# Shaping an antibody against a molybdopterin synthase sulfur carrier

The target is the sulfur carrier subunit of molybdopterin synthase from Saccharospirillaceae, a small protein that delivers sulfur during molybdenum cofactor synthesis.

Target sequence: MSTYTVKFFARLREQTGTGSLEVPLEDAATLSALKAYLLAQYPQWQGALSGQLLTAVNQTMVSGDQTLKAGDEVAWFPPVTGG

Its binding site combines a partly hydrophobic strand surface, a charged helical stretch and the loop that follows the helix. The binder is an antibody Fv, numbered sequentially along each chain.

Starting design: VH: EVQLVESGGGLVQPGGSLRLSCAASGFTFSSSDMNWVRQAPGKGLEWVGEIENKANSYTTHYAESVKGRFTISRDDSKNSLYLQMNSLKTEDTAVYYCARESFEHTDYDTHYTGFDPWGQGTTVTVSS VL: DIVMTQTPLSLSVTPGQPASISCKSSQSFNDIIARTIINWVLQKPGQSPQRLIYELSNRLSGVPDRFSGSGSGTDFTLKISRVEAEDVGVYYCMQEWNGFTFGQGTKLEIK

Predicted complex (target, then binder):
């Protein structure tokens, strides 16, 4: 089964209680599908994932939806504060 | 106040097993992710592994050097963290610390701030 | 595994003089990631480790402003503008991108 990794940083790590998890590519193949998938699996993460998050795919910051591949690393960070 | 106290260290032969305990007090243990970190004599700090809180089903993560040999568990009703060490090797000789993942809460945000507190450590010696 | 390499491993400083400790990661990080995952830890003689700097450059409450953290890419630095006797101990950088990995430590002593 092909998977990619999702990493949670800063307050997201506290709010989800995890630093990372594996997601099957067949269950969510884009960034938008990923957020929906995780909220379906973890409804308690609504607060953590409800806002605009800073997103990196393979350590490159991205600003829109993106197709994901097996072995990708998706990282989420909270929005920059103070601005 | 907030305290972590490790116990269960001792002398063990290579290939043996040992179970460490960490007693927590002064904070809501069940809401915290907990870690084991070790320090070999005269050496630096080495992360051993993590166990996440109940909200993420107590998921565990391990350093490659201990994966398959060490098991982290917790009992939230006893405010206790455990490290089961099997198939011990001489390179596992170290002081073992338990540590809580720490966050600082401001009016504006929550920041991950590393590990706080750390326990005093318990010594494991693996020797023939 | 991400390796964190510190230099120097030992540093002897006259009180009042500056100190600089370098930490180099085996993997490059963009600035957003670096600002989130790099921490510094201090272990004073005979004590358990304690937090010093989080999120690359932020001092914990109670840490004097003579401590500063910075860096980008693979290169991260902890600076002490004027070393005092209470600053002795071993300083570790730590990354949290993939597990938690510490540098080897830098022992700071007073001349």
């Amino acid at each position: 089964m092909s998977t990619y990794t999702v990493k949670f940083f800063a307050r997201l790590r506290e709010q989800t209680g995890t630093g990372s998890l594996e997601v099957p590519l067949e269950d969510a193949a884009t960034l938008s599908a990923l957020k929906a998938y995780l909220l379906a699996q973890y409804p308690q993460w609504q607060g953590a994932l409800s806002g605009q998050l800073l997103t990196a795919v393979n350590q490159t910051m991205v600003s829109g939806d993106q197709t994901l591949k097996a072995g990708d690393e998706v990282a989420w960070f909270p929005p920059v504060t103070g601005g | 106040e907030v305290q972590l106290v490790e116990s269960g260290g001792g002398l063990v032969q290579p290939g043996g097993s040992l179970r460490l305990s960490c007693a927590a007090s002064g904070f809501t243990f069940s809401s915290s992710d907990m870690n084991w970190v070790r320090q070999a004599p005269g050496k630096g700090l080495e992360w051993v592994g993590e166990i996440e809180n109940k909200a993420n089903s107590y998921t565990t993560h391990y350093a490659e050097s201990v994966k398959g040999r060490f098991t982290i568990s917790r009992d939230d009703s006893k405010n206790s963290l455990y490290l089961q060490m099997n198939s011990l090797k001489t390179e596992d000789t170290a002081v073992y610390y338990c540590a809580r993942e720490s966050f600082e809460h401001t009016d504006y945000d929550t920041h991950y701030t590393g590990f706080d507190p750390w326990g005093q450590g318990t010594t494991v010696t693996v020797s023939s | 595994d991400i390796v964190m390499t510190q230099t120097p491993l030992s540093l002897s400083v006259t009180p009042g003089q500056p100190a600089s400790i370098s930490c180099k990661s085996s993997q490059s990080f963009n600035d957003i990631i670096a600002r989130t995952i790099i921490n510094w830890v201090l272990q004073k003689p005979g004590q358990s480790p304690q937090r010093l700097i989080y999120e690359l450059s932020n001092r914990l409450s109670g840490v004097p402003d003579r401590f500063s953290g910075s860096g980008s890419g693979t290169d991260f630095t902890l600076k002490i503008s004027r070393v005092e006797a209470e600053d002795v101990g071993v300083y570790y950088c730590m990354q949290e991108w993939n597990g938690f990995t510490f540098g080897q430590g830098t022992k700071l002593e007073i001349k």

At the start, the light chain covers target Phe9, Met61 and Phe77. Heavy CDR-H3 faces target Arg11, Arg13 and Glu14, while heavy CDR-H2 reaches target Thr18. Every structure and binding effect described here is computed, and nothing is measured. Each mutant is made from, and compared with, the best design so far, called the template.

## The charged helix and the strand surface

Q: What does heavy p.Asp109Trp, in CDR-H3, do?

A: It is predicted to diminish binding greatly. The aspartate forms a salt bridge with target Arg11, whereas the tryptophan mutant cannot be placed reliably on the target. Losing the charge pair and adding a bulky ring could both contribute.

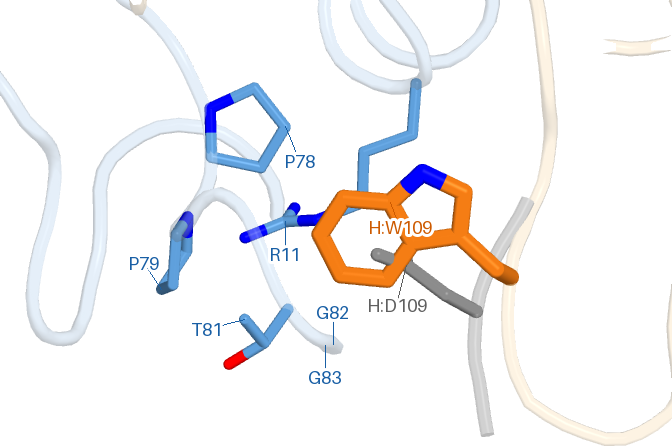
Heavy p.Asp109Trp, with the old side chain in gray, the new one in orange, and target residues including Arg11 and Thr81 in blue. Dashes in these pictures mark polar contacts in a single prediction; the text counts only contacts that most of the models share.

Q: How does light p.Ile33Phe, in CDR-L1, fare?

A: The calculation strongly disfavors it. Isoleucine rests against target Gln59 and Phe77, and no dependable complex emerges with phenylalanine. Both side chains are hydrophobic, so the likely problem is size or shape.

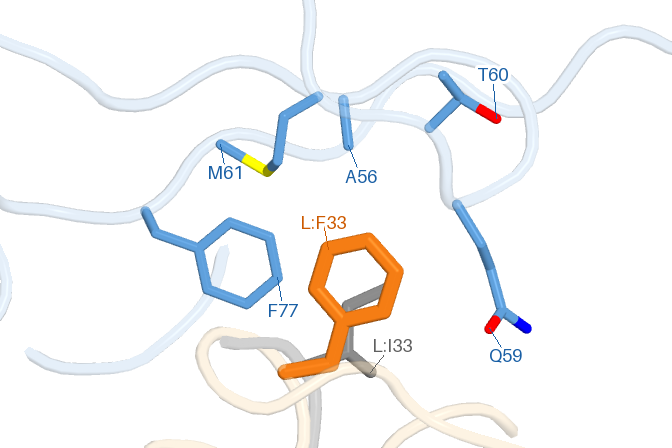
Light p.Ile33Phe beside target Gln59, Met61 and Phe77.

Q: What follows from light p.Trp97Asp, in CDR-L3?

A: Predicted binding is sharply reduced. Tryptophan lies against target Lys7, Phe9, Gln59 and Ala75, and its backbone hydrogen-bonds to Lys7. The mutant's placement is uncertain, but a small, charged aspartate presumably cannot cover the same surface.

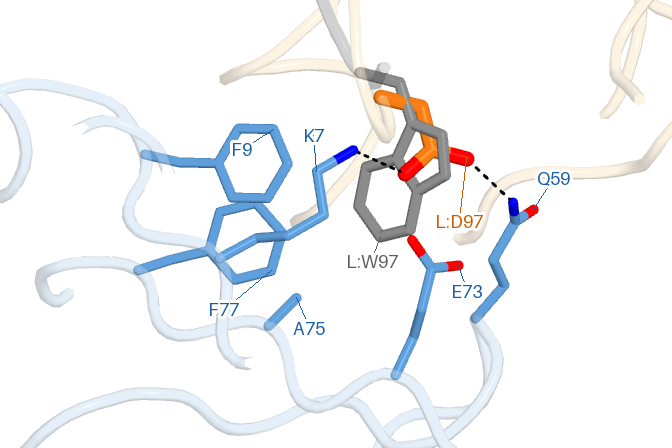
Light p.Trp97Asp with target Lys7, Phe9, Gln59 and Ala75.

## The helix and its adjoining loop

Q: How does heavy p.Glu52Gly, in CDR-H2, compare with the template?

A: It is superior by the score and becomes the template. Glutamate touches and hydrogen-bonds to target Thr18, while glycine only grazes target Gly17. The gains appear elsewhere: heavy Asp33 meets target Gly17, the backbone of heavy Ala55 hydrogen-bonds to target Gln44, and heavy His61 bonds to the backbone of target Ser20. Removing the long side chain may let the surrounding surface settle closer.

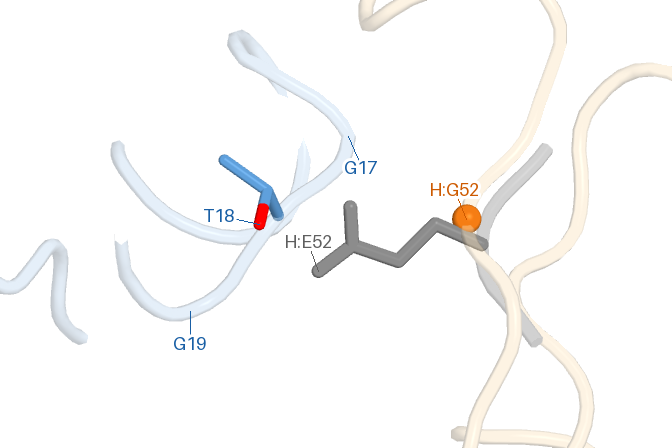
Heavy p.Glu52Gly next to target Gly17, Thr18 and Gly19.

Q: What is the effect of heavy p.Thr110Tyr, in CDR-H3?

A: Predicted binding is reduced. Threonine leans on target Arg11, and tyrosine keeps that contact while also touching and hydrogen-bonding to target Glu14. CDR-H2 gains contacts with target Glu14 and Thr16 too. However, heavy His105 loses its bond to target Glu14, heavy Tyr112 leaves target Arg13, and heavy Asn56 loses its bond to target Gly17. The ring seems to gain contacts at the expense of other binder residues.

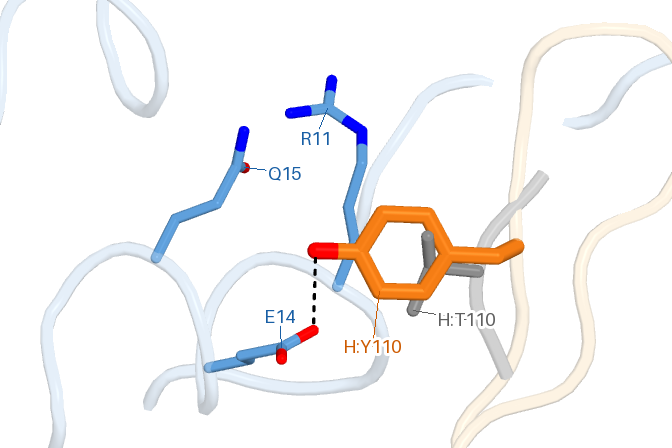
Heavy p.Thr110Tyr facing target Arg11, Glu14 and Gln15.

## The light chain around target Phe9

Q: What does light p.Trp97Asp do now that the template carries heavy Gly52?

A: It is again far inferior by the score. In this template, tryptophan also touches and hydrogen-bonds to target Glu73. The aspartate mutant yields no trustworthy arrangement. Besides covering less surface, its negative charge might be repelled by that glutamate.

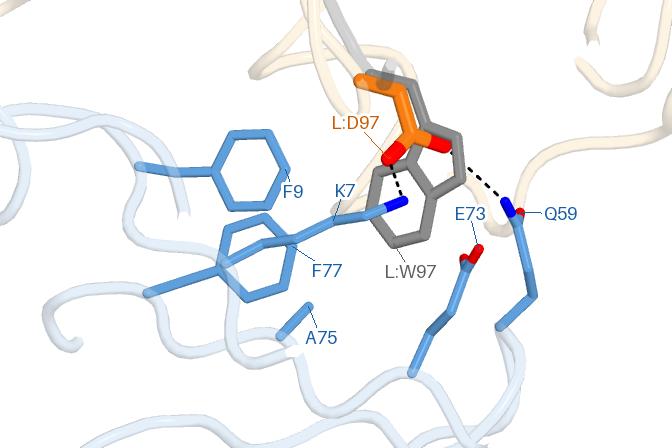
Light p.Trp97Asp with target Lys7, Phe9 and Glu73.

Q: Where does light p.Ile37Met, in CDR-L1, stand?

A: The swap is predicted to diminish binding. Isoleucine sits against target Phe9, but methionine keeps no consistent contact with the target, and neighboring light Thr36 loses Phe9 as well. A branched side chain probably supports this patch better than a flexible, unbranched one.

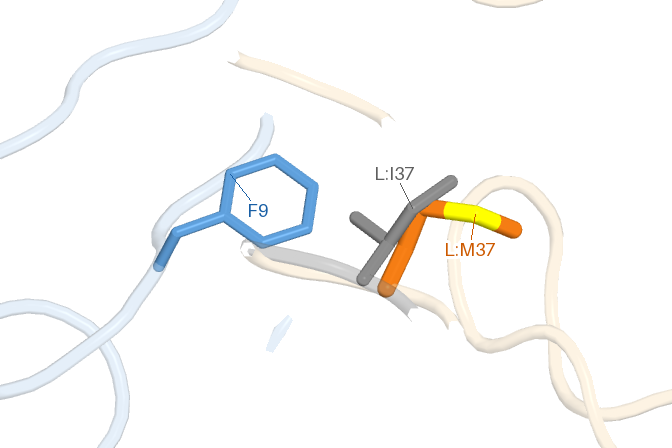
Light p.Ile37Met near target Phe9.

Q: What happens with light p.Trp97Tyr?

A: It is disfavored by the calculation. Tyrosine preserves the hydrogen bonds to target Lys7 and Glu73 and most of the packing, but it no longer reaches target Ala75. A single ring appears to fill the site less completely than tryptophan's fused pair.

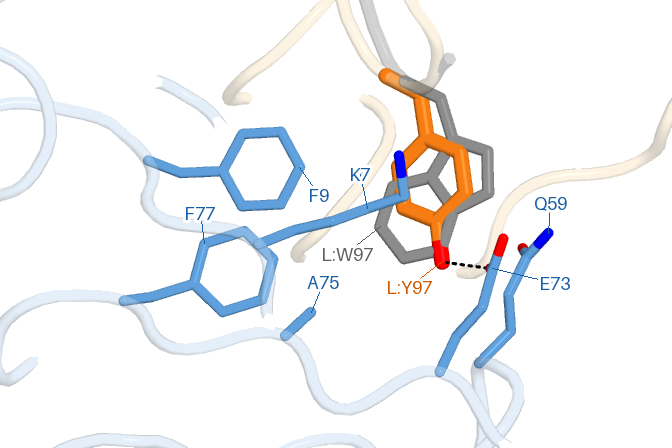
Light p.Trp97Tyr among target Lys7, Phe9, Glu73 and Ala75.

Q: And with light p.Trp97Thr?

A: Predicted binding is greatly reduced. No reliable bound structure is obtained, so the new contacts are unknown. Threonine is uncharged, which suggests that a short side chain is a liability here even without aspartate's charge.

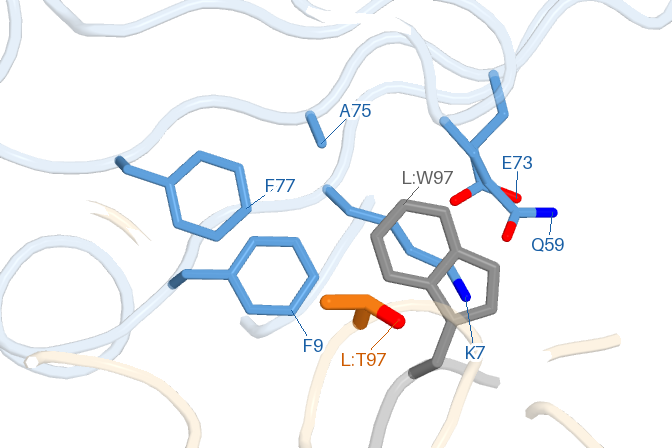
Light p.Trp97Thr with target Lys7, Phe9 and Gln59.

Q: How does light p.Trp97Met perform?

A: This mutant is inferior by the score. The backbone bond to target Lys7 survives, but of tryptophan's packing partners only target Gln59 remains. Heavy Asn56 also loses its bond to target Gly17. Methionine and tyrosine cost less than aspartate and threonine, consistent with a position that rewards broad coverage.

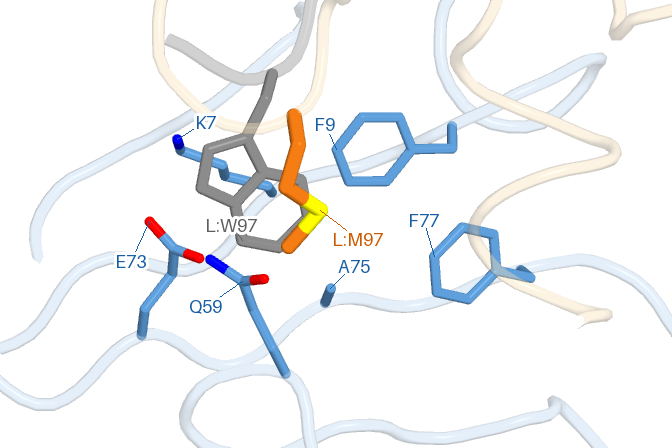
Light p.Trp97Met beside target Lys7, Phe9 and Gln59.

## Around target Arg13, Gly17 and Gln59

Q: What comes of heavy p.Tyr112Asn, in CDR-H3?

A: Predicted binding is essentially unchanged, and the template keeps tyrosine. The ring lies against target Arg13, whereas asparagine hydrogen-bonds to the backbone of target Ala10. One interaction may roughly pay for the other.

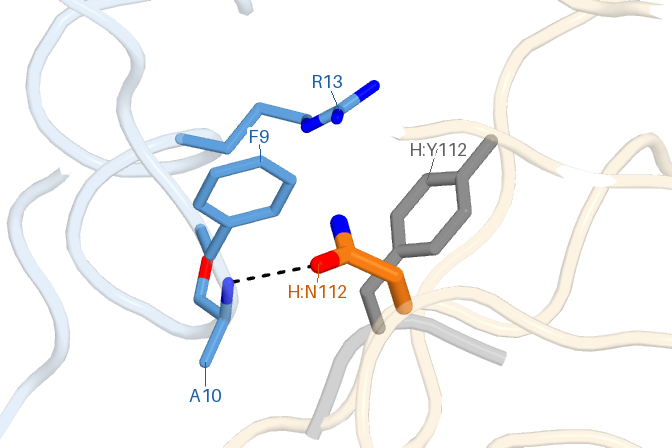
Heavy p.Tyr112Asn near target Phe9, Ala10 and Arg13.

Q: How does heavy p.Asp33Leu, in CDR-H1, fare?

A: It is predicted to boost binding greatly and joins heavy Gly52 in the template. Aspartate contacts target Gly17, while leucine covers both Gly17 and Thr18. Heavy Asn53 gains a backbone-to-backbone hydrogen bond with target Gly17, heavy Asn56 bonds to the backbone of target Thr16, and heavy His61 presses against target Ser20. Leucine is cheaper to bury than a charged carboxylate, which plausibly lets the heavy chain close in on this loop.

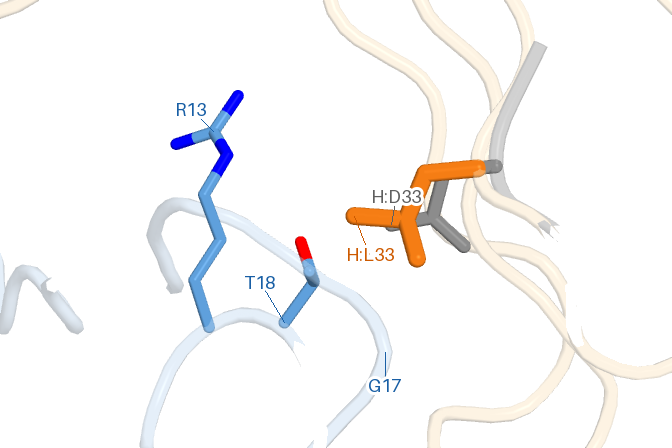
Heavy p.Asp33Leu with target Arg13, Gly17 and Thr18.

Q: What does light p.Asn30Trp, in CDR-L1, do?

A: The calculation disfavors it. Asparagine hydrogen-bonds to the backbone of target Gln59. Tryptophan rests on target Thr60 instead, and the backbone of light Ser28 also loses its bond to target Gln59. The new packing apparently does not repay the lost polar contacts.

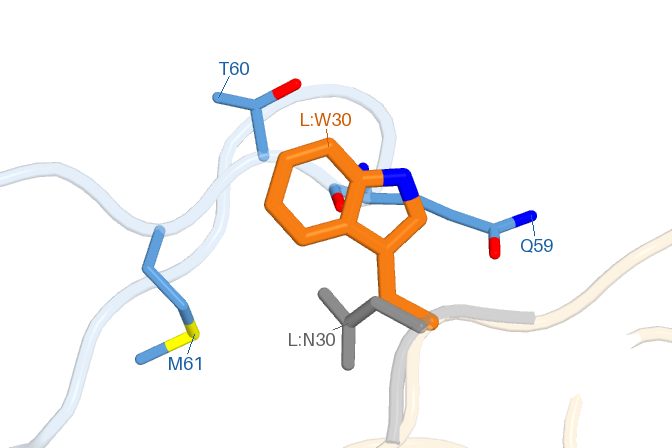
Light p.Asn30Trp alongside target Gln59, Thr60 and Met61.

Q: What is the result of heavy p.Phe103Tyr, in CDR-H3?

A: The mutant is about level by the score and is not carried forward. Phenylalanine covers target Arg13 and Glu14, and tyrosine extends this to Ala10 and Arg11. Heavy Ser31, Leu33 and Asn53 gain contacts with the helix, but heavy Asn56 loses its bonds to target Thr16 and Gly17, and heavy Thr59 leaves target Leu21. The gains and losses seem to cancel.

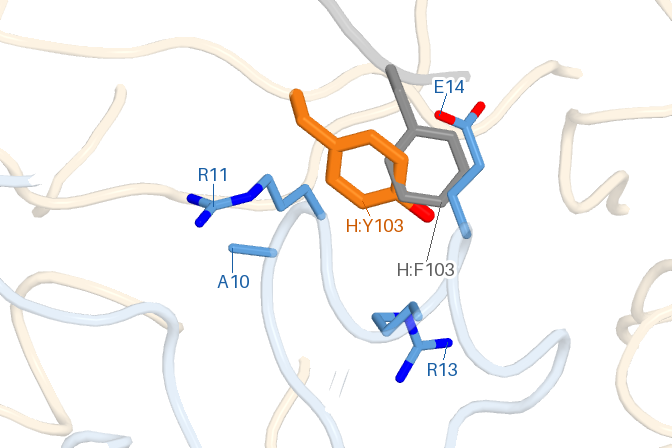
Heavy p.Phe103Tyr facing target Ala10, Arg11, Arg13 and Glu14.

## CDR-H2 at target Thr16

Q: How does heavy p.Asn56Gly compare with the template?

A: Predicted binding is improved, and this mutant becomes the template. Asparagine bonds to the backbone of target Thr16 and Gly17 and touches target Thr18 and Trp45. Glycine replaces these contacts with a backbone-to-backbone hydrogen bond to Thr16, while heavy Thr59 trades its contact with target Leu21 for a hydrogen bond to target Thr18. Glycine's small size and flexibility may let the two main chains fit together better.

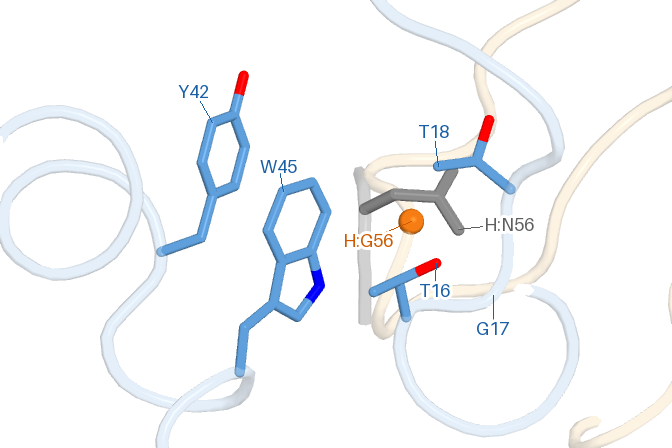
Heavy p.Asn56Gly beside target Thr16, Gly17, Thr18 and Trp45.

Q: What follows from heavy p.Gly56Gln?

A: It is strongly disfavored by the calculation. Glutamine reaches target Thr18, Tyr42 and Trp45, but the main-chain bond to target Thr16 disappears. So do the bonds from the backbone of heavy Ala55 to target Gln44 and Trp45, and from heavy Thr59 to target Thr18. The ranking of glycine over asparagine over glutamine suggests that added length pushes this loop out of position.

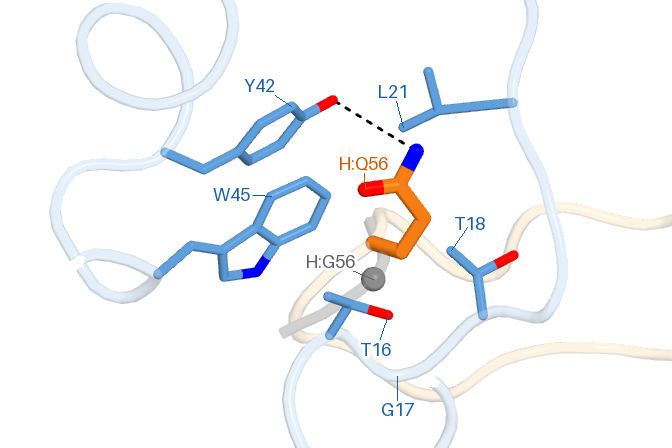
Heavy p.Gly56Gln with target Thr16, Thr18, Tyr42 and Trp45.

## CDR-L3 beside the helix

Q: What is the effect of light p.Phe100Arg?

A: Predicted binding is about the same, so the template stands. Phenylalanine only brushes target Arg13, and arginine puts a second positive charge near it. Elsewhere, heavy Tyr108 gains a contact with target Gly83, light Asn30 with target Gln59, and light Ile32 with target Phe77. Meanwhile, heavy Leu33 loses target Thr18, light Ile33 loses target Phe77, and light Trp97 loses target Gln59. These contacts do not clearly explain why the like charges are tolerated.

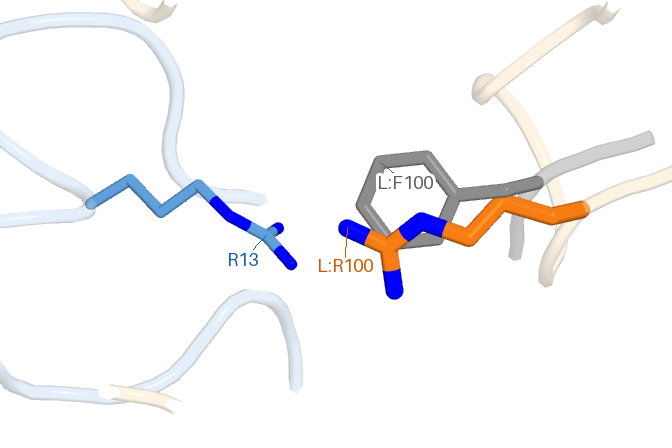
Light p.Phe100Arg near target Arg13.

## The whole interface

The best design overall carries heavy p.Asp33Leu/p.Glu52Gly/p.Asn56Gly with an unaltered light chain. Its predicted binding is greatly improved over the start, and its interface is modelled with confidence.

Final design: VH: EVQLVESGGGLVQPGGSLRLSCAASGFTFSSSLMNWVRQAPGKGLEWVGEIGNKAGSYTTHYAESVKGRFTISRDDSKNSLYLQMNSLKTEDTAVYYCARESFEHTDYDTHYTGFDPWGQGTTVTVSS VL: DIVMTQTPLSLSVTPGQPASISCKSSQSFNDIIARTIINWVLQKPGQSPQRLIYELSNRLSGVPDRFSGSGSGTDFTLKISRVEAEDVGVYYCMQEWNGFTFGQGTKLEIK

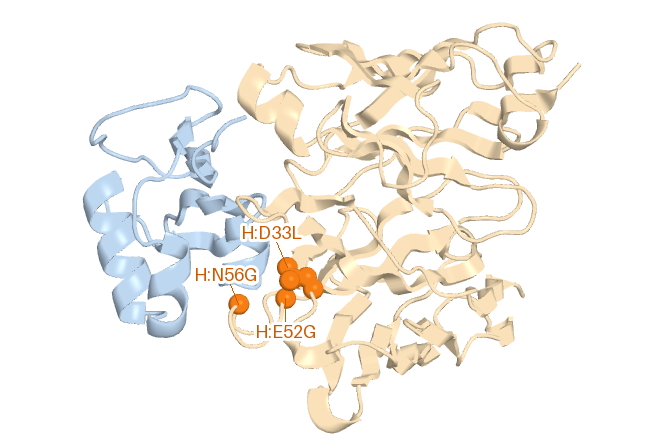
The whole final complex, with the target in pale blue, the binder in pale orange, and side chains that differ from the start as orange spheres.

Along target Thr16 to Ser20, the predictions favor what looks like a close fit between main chains: nonpolar leucine at heavy position 33 and glycine at heavy positions 52 and 56. Heavy Asn53, Gly56, Thr59 and His61 hydrogen-bond to this stretch, and heavy Ala55 bonds to nearby target Gln44 and Trp45. The acidic residues at heavy positions 33 and 52 do less well, and glutamine at heavy position 56 is especially costly.

On the strand surface, the predictions favor tryptophan at light position 97 over every replacement tried, particularly the short ones. They also prefer branched isoleucine to phenylalanine at light position 33 and to methionine at light position 37. Beside target Gln59, hydrogen-bonding asparagine suits light position 30 better than tryptophan.

At the helix, the favored design pairs heavy Glu50 and Glu101 with target Arg13, and heavy His105 with target Glu14, though no swap tests those pairs directly. Heavy positions 103 and 112 and light position 100 each tolerate the one alternative tried. At heavy positions 109 and 110, the predictions favor keeping the compact aspartate and threonine and avoiding large aromatic rings.